# Fitting a minibinder to protein yippee-like

The site considered here on protein yippee-like posed a mixed chemical problem. Its strands and loops presented greasy leucine and aromatic side chains right beside polar backbone groups. Burying the former is generally favorable, whereas burying the latter is costly unless their hydrogen bonds to water are replaced. Structures and outcomes alike were obtained by computation, not by experiment.

The target sequence: PTTMTRGPRSSSYLPRSHRTYSCVHCRAHLARHEELISKSFQGSHGRAYLFNSVVNVGCGPAEQRLLLTGLHSVADIFCESCKTTLGWKYEQAFESSQKYKEGKFIIEMSHMVKENGWD

The starting minibinder, 94 residues long: GVKLTKREMKIIRLAMKGDLKAVKKEVSKMSVEEAAEFLKKAIKYVKEKGLSARTLLLAYLGVRAFYLRSKKRAKKAGGSIPDYDVHVSFSSDQ

A model of the two together, with the target as the first chain:
């Protein structure tokens, strides 16, 4: 074997957040807390969180809908594992002030539970 | 069925009359949270009672005007209010 030993630890191996959100019905993992953009949303069924990305989520067809914040194209999203409704994905926002939501996901709080690392 | 408060019923009646200015005035007496909840109820109520799509449109416009003003005020004061993304749909059959 070589006389060389292991170098210093790479920053790419630093621990990641363990705080996660899971489907309330089947506990499938939906999102990491580090993907949370905002807790300051209200949907049709209560308070909601905006996420940069989600996992284990299926999308329905995108449809134009008139929201209180203006016209959007949104697709309903559901848990891929148990098919329960979760929220929606913003496909397009037609008002410039709302474009920050494009490509992002809403999950309503009633459809998720916090798991792992929430102390 | 959907139960509306006295104020919410007044707003619906004003919207049925086509009086957007009065709708806006009455909505402004609510909190932003109350107005958003009213809109959720109004969507269901209008459908249940077979009221016109224009009634719902006026309720929506009143709530939206109030919400947008409130959001601007909060932002100027260094605060914020939630983005209320209540889905509204209008029946073409009305």
């Amino acid at each position: 074997p070589t006389t060389m030993t292991r170098g210093p630890r790479s920053s790419s191996y630093l621990p990641r957040s363990h705080r996660t959100y899971s489907c309330v019905h089947c506990r499938a993992h939906l999102a990491r807390h580090e993907e949370l953009i905002s807790k300051s949303f209200q949907g049709s069924h209560g308070r909601a969180y905006l996420f940069n990305s989600v996992v284990n989520v299926g999308c329905g067809p995108a449809e134009q809908r008139l929201l209180l914040t203006g016209l959007h194209s949104v697709a309903d999203i559901f848990c891929e594992s148990c098919k329960t409704t979760l929220g929606w994905k913003y496909e397009q926002a037609f008002e410039s002030s709302q474009k920050y939501k494009e490509g992002k996901f809403i999950i309503e709080m009633s459809h998720m539970v916090k798991e792992n690392g929430w102390d | 069925g959907v139960k509306l408060t006295k104020r919410e019923m007044k707003i619906i009646r004003l919207a049925m009359k086509g009086d957007l200015k009065a709708v806006k005035k009455e909505v402004s007496k609510m909190s932003v949270e109350e107005a958003a909840e009213f809109l959720k109820k109004a969507i269901k109520y209008v459908k249940e009672k077979g009221l016109s799509a224009r009634t719902l449109l006026l309720a929506y416009l009143g709530v939206r005007a109030f919400y947008l003003r409130s959001k601007k005020r909060a932002k100027k004061a260094g605060g914020s209010i939630p983005d209320y993304d209540v889905h509204v749909s209008f029946s073409s059959d009305q």

At the start, the binder's fourth helix laid Tyr60, Val63, Arg64 and Tyr67 around target Leu68. Its C-terminal loop ran between two stretches of the target, making backbone hydrogen bonds with target Ser40 and Gln42 in one and Leu66 and Leu68 in the other. All mutations were made in the binder, each on the running best.

## 1. Ser89Pro and Phe90Val

Following Ser89Pro and Phe90Val, the binder was predicted to bind more tightly than the starting design. Position 89, in the C-terminal loop, had no steady contact as either serine or proline. Phe90 had rested on target Leu66 alone, while the smaller valine lay along target Gln64, Arg65 and Leu66. Elsewhere, binder Tyr67 left target Thr69, and binder Val86 lost its backbone hydrogen bond with target Leu68.

Valine may have suited the neighboring target strand, and proline may have stiffened the loop, but their contributions could not be separated. Both were carried forward.

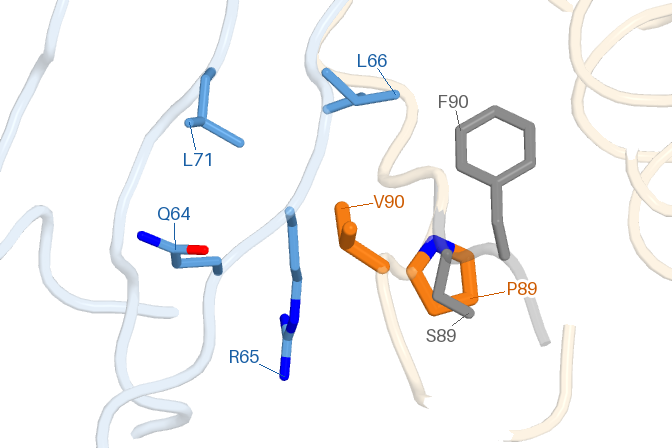
Ser89Pro and Phe90Val, with the old binder laid onto the new pose, old side chains in gray, new ones in orange, and target Gln64, Arg65, Leu66 and Leu71 in blue. Throughout, dashed lines are the polar contacts of just the one model drawn; the text goes by what most predictions agree on, which may be fewer bonds.

## 2. Val63Leu

When Val63Leu was made, predicted recognition of the target deteriorated sharply. Valine, on the fourth helix, had sat against target Leu68. The mutant could not be placed reliably on the target, so its contacts were unknown. Leucine is also hydrophobic but reaches farther, which suggested that there was little spare room here. Val63 stayed.

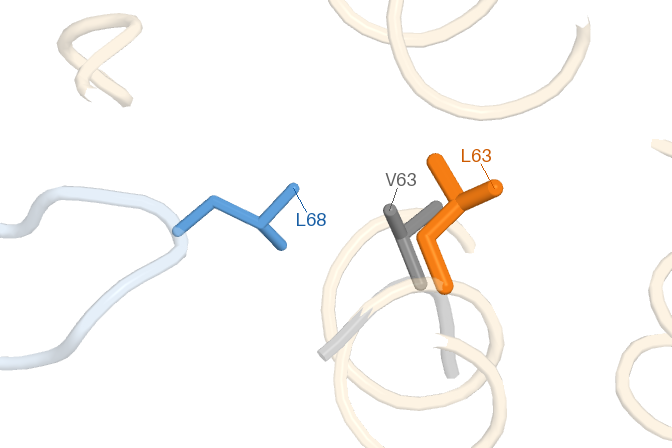
Val63Leu beside target Leu68.

## 3. Pro82Ala

Next came Pro82Ala, and predicted affinity worsened. Proline had leaned on target Gln42, whereas alanine only grazed target Ser40 and Gln42. Farther away, binder Tyr60 lost contact with target Leu68, and binder Val90 with target Gln64 and Arg65. Because proline restricts its backbone, it may have helped hold the whole loop in position. It was retained.

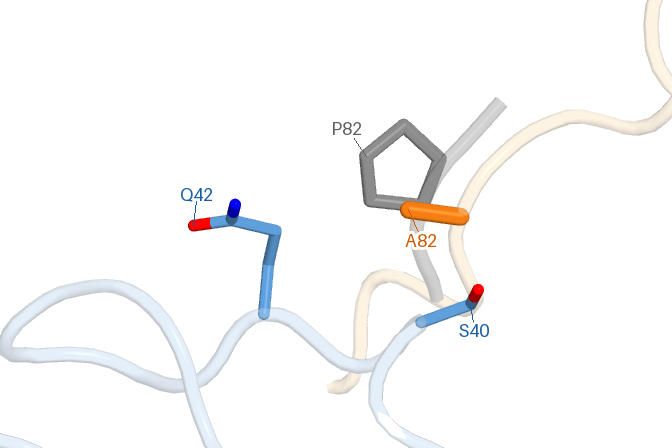
Pro82Ala with target Ser40 and Gln42.

## 4. Tyr67Ile

The modelled grip of the Tyr67Ile mutant loosened greatly. The tyrosine had extended from the fourth helix onto target Leu68, and with isoleucine no trustworthy arrangement of the complex emerged. A short, branched side chain probably could not replace the broad face of the ring, despite being hydrophobic. The running best kept Tyr67.

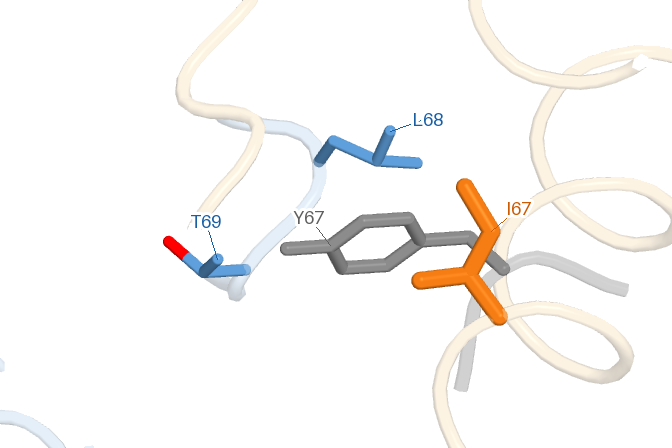
Tyr67Ile with target Leu68 and Thr69.

## 5. Tyr60Asn

With Tyr60Asn, the binder was expected to bind far less avidly. Tyr60 had done two jobs from the fourth helix, covering target Leu66 and Leu68 and hydrogen bonding to the backbone of target Leu67. The mutant's placement was too uncertain to interpret. Asparagine can form hydrogen bonds, but it may have been too short to reach these partners, and it was not kept.

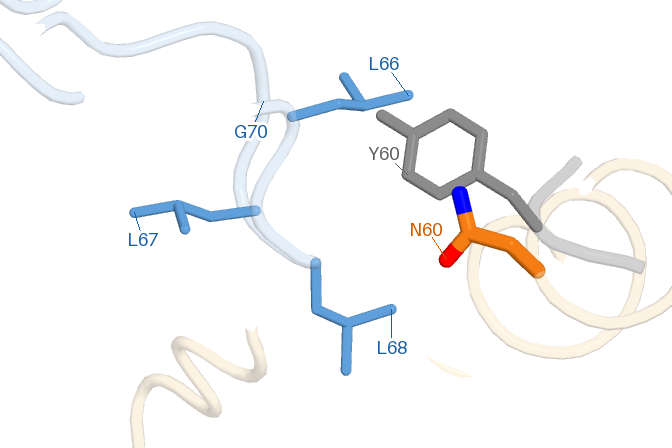
Tyr60Asn with target Leu66, Leu67, Leu68 and Gly70.

## 6. Asp85Gln

Following Asp85Gln, the binder was predicted to bind much more tightly. The loop aspartate had touched target Leu67 and Trp88 and formed a salt bridge with target Lys101. Glutamine gave up the bridge and the leucine contact, settling against target Phe41, Gln42 and Trp88. It preserved both the backbone pairing with target Gln42 and a hydrogen bond to target Tyr90, although binder Tyr60 and Val63 slipped off target Leu68.

A neutral amide is cheaper to withdraw from water than a carboxylate. Among these aromatic rings, that saving and the extra reach plausibly outweighed the salt bridge. Gln85 joined the running best.

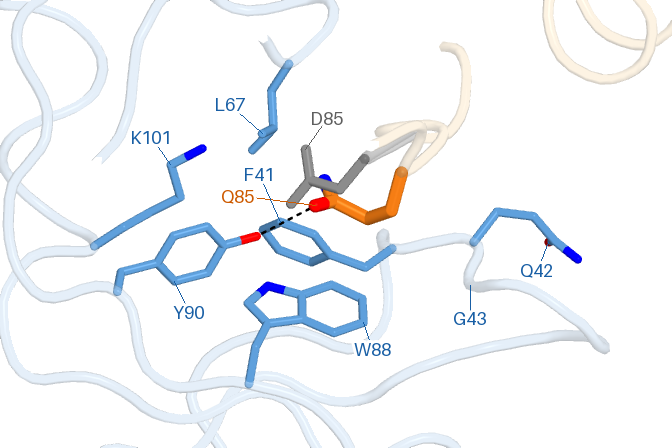
Asp85Gln among target Phe41, Gln42, Leu67, Trp88, Tyr90 and Lys101.

## 7. Lys40Arg

Once Lys40Arg was made, computed recognition improved. The lysine, on the third helix, had by then only brushed target Gly43 and Ser44. Arginine lay against target Ser44 and hydrogen bonded to the backbone of target Gln42 and Gly43. Binder Val63 also regained target Leu68, while binder Gln85 stopped packing against target Gln42. Arginine's flat guanidinium group offers several donors, which likely suited the carbonyls of this target loop. The mutation was adopted.

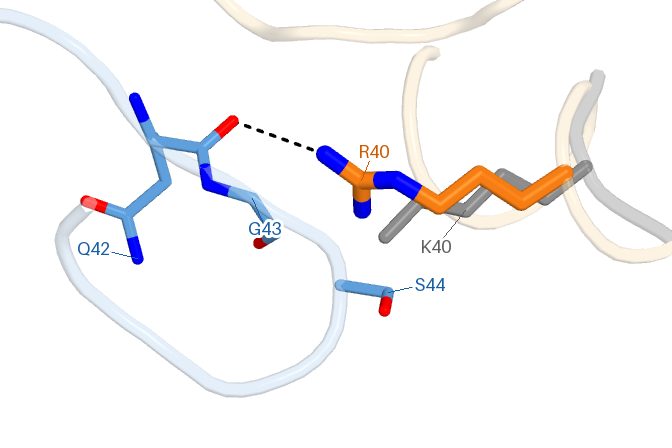
Lys40Arg with target Gln42, Gly43 and Ser44.

## 8. Asp93Leu

The next mutation was Asp93Leu, and predicted affinity improved. Aspartate, near the end of the chain, had found no lasting partner, but leucine reached target Leu66. Binder Gln85 also recovered its packing against target Gln42 and added a hydrogen bond to target Trp88, and binder Val86 met target Leu68. The new hydrophobic contact may have fastened down a loose tail. Leu93 was carried forward.

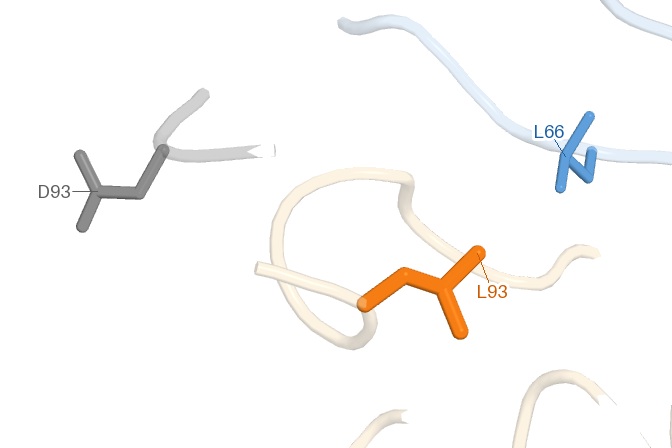
Asp93Leu beside target Leu66, with the old binder laid onto the new pose.

## 9. Leu68Gln

The predicted grip of the Leu68Gln mutant neither tightened nor loosened appreciably. The binder's own Leu68, on the fourth helix, had scarcely reached target Leu68, whereas glutamine hydrogen bonded to that residue's backbone. Binder Arg64 lost its bond to the same backbone and gained a salt bridge with target Glu95. One donor seemed simply to have replaced another, and the running best stood.

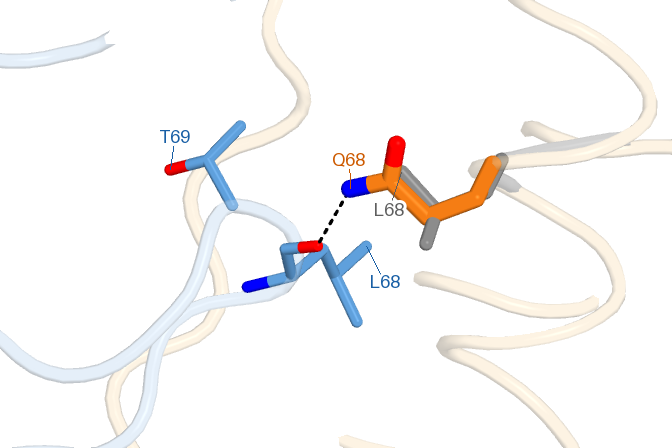
Binder Leu68Gln with target Leu68 and Thr69.

## 10. Glu33His

With Glu33His, the binder was expected to bind much as before. Glutamate, on the third helix, had only skimmed target Gln42, and histidine made no steady contact. Binder Arg40 gained a hydrogen bond to the backbone of target Gly43, while binder Val86 left target Leu68. Position 33 appeared peripheral, and the mutation was set aside.

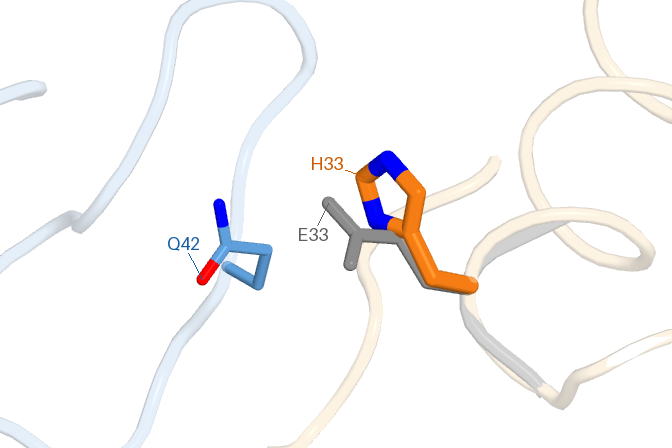
Glu33His near target Gln42.

## 11. Phe66His

Following Phe66His, the binder was predicted to bind about as tightly as the running best. Although position 66 belonged to the fourth helix, neither side chain engaged the target. Successive helical residues point about 100 degrees apart, so the neighbor of an interface residue can face elsewhere. Phe66 remained.

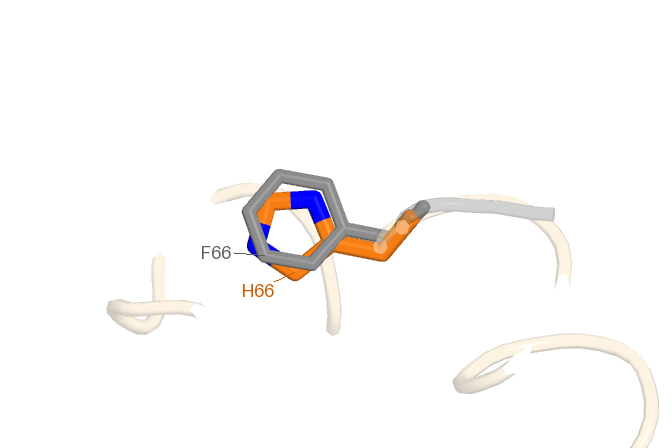
Phe66His, with no target residue close enough to be drawn.

## 12. Tyr60Gln

When Tyr60Gln was made, modelled recognition continued essentially unaltered. Tyrosine had been lying against target Leu66 and Leu67. Glutamine kept the first contact and the hydrogen bond to the backbone of target Leu67, while binder Val86 lost touch with target Leu68.

The ring was therefore dispensable in this design. Glutamine is one methylene longer than asparagine, so reach could explain their different outcomes, though they were tested in different backgrounds. Tyr60 stayed.

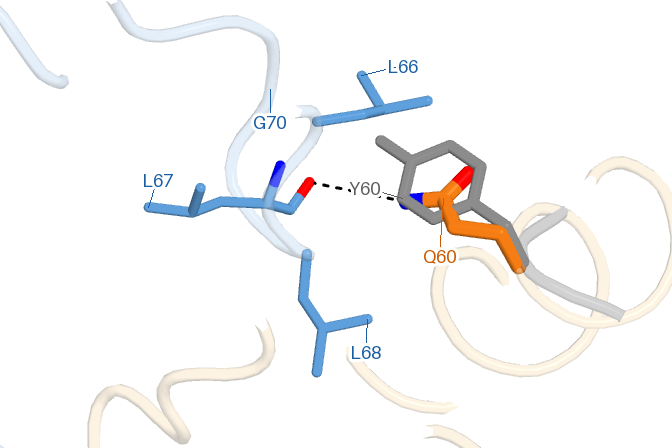
Tyr60Gln with target Leu66, Leu67, Leu68 and Gly70.

## 13. Arg64Leu

Arg64Leu followed, and predicted affinity was roughly maintained. Leucine preserved this helical position's packing against target Leu68 but could not reproduce arginine's hydrogen bond to its backbone. Packing also lapsed between binder Tyr60 and target Leu67, and between binder Tyr67 and target Thr69. Nonpolar contact apparently sufficed at position 64, but it brought no advantage, and arginine was kept.

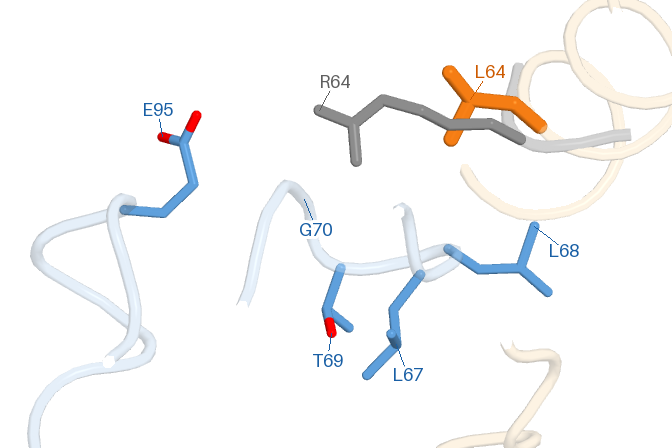
Arg64Leu with target Leu67, Leu68, Thr69, Gly70 and Glu95.

## 14. Lys49Glu

The computed grip of the Lys49Glu mutant hardly changed. This position on the third helix had no steady target contact with either charge, so the reversal was presumably too remote to matter. It was not carried forward.

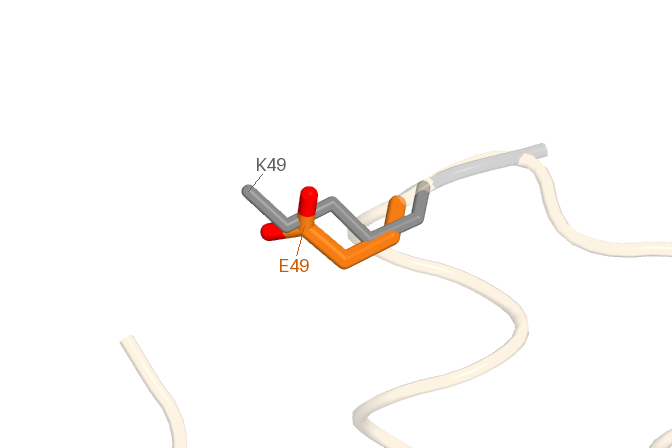
Lys49Glu, with no target residue near enough to appear.

## 15. Arg64Val and Gln85Asp

With Arg64Val and Gln85Asp, the binder was expected to bind far less avidly. Valine still touched target Leu68 but lacked the hydrogen bond to its backbone. Aspartate kept the backbone pairing with target Gln42 and lay against target Gly43 and Trp88. However, it lost glutamine's packing against target Phe41 and Gln42 and its hydrogen bonds to target Trp88 and Tyr90.

Binder Pro82 gained contact with target Gln42, while binder Tyr60 and Val63 lost packing against target Leu67 and Leu68, respectively. This mutant alone could not apportion the damage, and both mutations were dropped.

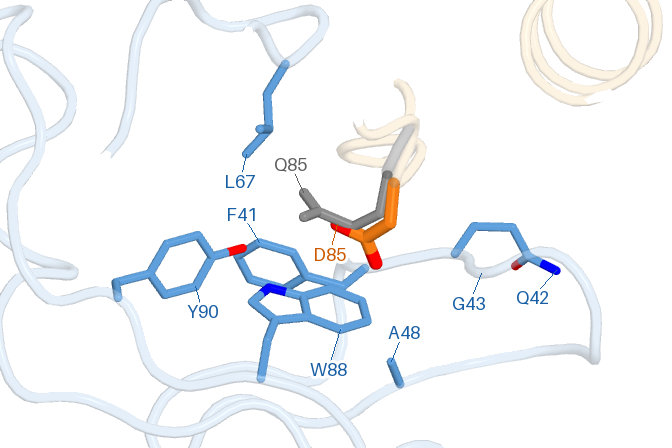
Gln85Asp in the double mutant, with target Phe41, Gln42, Gly43, Trp88 and Tyr90.

## 16. Pro89Leu

Following Pro89Leu, the binder was predicted to bind about as tightly as before. Proline had only brushed the target strand from Glu63 to Arg65, whereas leucine rested on target Glu63 and Arg65. Meanwhile, binder Val86 and Leu93 came away from target Leu68 and Leu66, respectively. The gains and losses along the loop may have cancelled, and Pro89 remained.

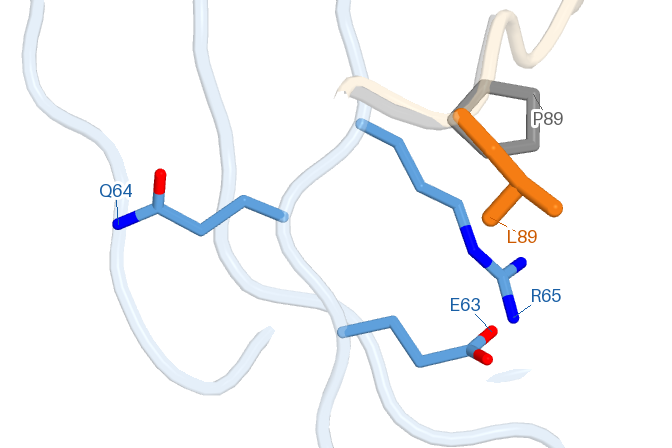
Pro89Leu with target Glu63, Gln64 and Arg65.

## 17. Gln85Asp

When Gln85Asp was made alone, predicted recognition deteriorated. Aspartate again lost the packing against target Phe41 and Gln42 and the hydrogen bonds to target Trp88 and Tyr90. It bonded to the backbone of target Gly43, but its negative charge lay close to that of target Glu108. Binder Arg40 gained a bond to the backbone of target Gln42, and binder Tyr60 stopped packing against target Leu67.

The result supported a preference for the neutral amide, and Gln85 stayed. The decline was smaller than in the double mutant, suggesting that valine at position 64 had added a cost, at least alongside aspartate. Valine's shorter reach and lower helix propensity than leucine were possible reasons.

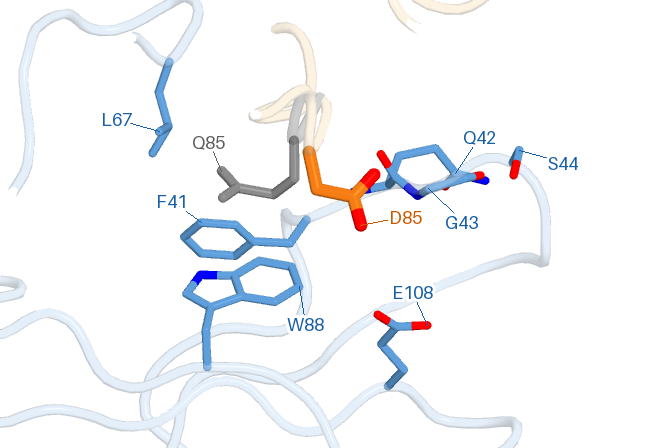
Gln85Asp with target Phe41, Gln42, Gly43, Trp88 and Glu108.

## 18. Glu33Asn and Ile43Val

Glu33Asn and Ile43Val were made together, and predicted affinity held about level. Both lay on the third helix. Asparagine lost glutamate's faint touch on target Gln42, and binder position 43 had no steady contact before or after. Binder Gln85 lost its packing against target Gln42 without evident cost. Neither mutation was retained.

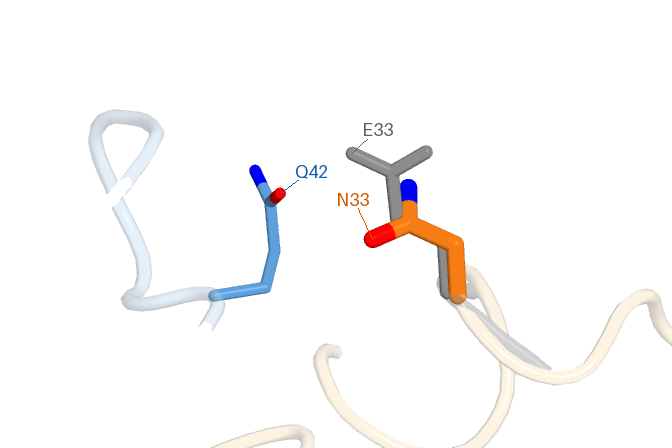
Glu33Asn near target Gln42.

## The best design and what the target wants

The best design was mutant 8, which carried Lys40Arg, Asp85Gln, Ser89Pro, Phe90Val and Asp93Leu. It was predicted to bind far better than the start, and its interface was modelled with confidence.

Its sequence: GVKLTKREMKIIRLAMKGDLKAVKKEVSKMSVEEAAEFLRKAIKYVKEKGLSARTLLLAYLGVRAFYLRSKKRAKKAGGSIPDYQVHVPVSSLQ

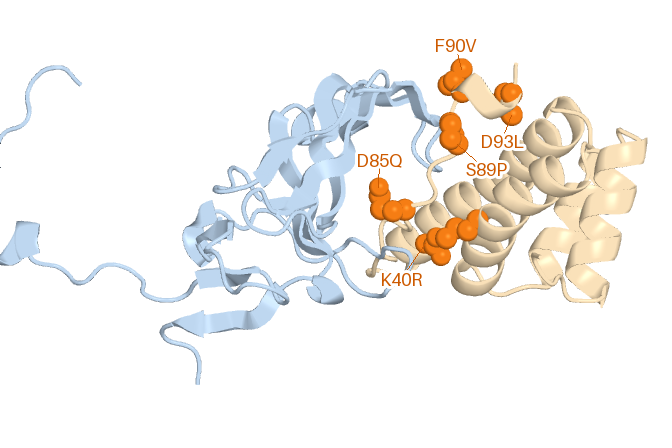
The whole final complex, with the target in pale blue, the binder in pale orange and the side chains that differ from the start as orange spheres.

The predictions favored an extended binder loop that satisfied the target's backbone while covering its nonpolar side chains. Binder Asp83 and Gln85 paired with the backbone around target Gln42, and binder Val88 and Val90 with that of target Leu66 and Gln64. Between them, binder His87 lay against target Arg65, Leu67 and Trp88. The preferred side chains were a neutral glutamine at binder position 85, among target Phe41, Trp88 and Tyr90, a rigid proline at 82 and a hydrophobic leucine at 93. Valine at 90 was favored jointly with proline at 89.

On the helices, the predictions favored arginine at binder position 40, next to target Ser44, and a compact Val63 and an aromatic Tyr67 against target Leu68. Binder position 60 appeared to need a hydrogen-bonding side chain long enough to reach the target backbone, either tyrosine or glutamine, while position 64 accepted arginine or leucine. The substitutions tried at binder positions 33, 43, 49, 66 and 68 mattered little. The choices to avoid, by these predictions, were asparagine at 60, leucine at 63, isoleucine at 67, alanine at 82, aspartate at 85 and probably valine at 64.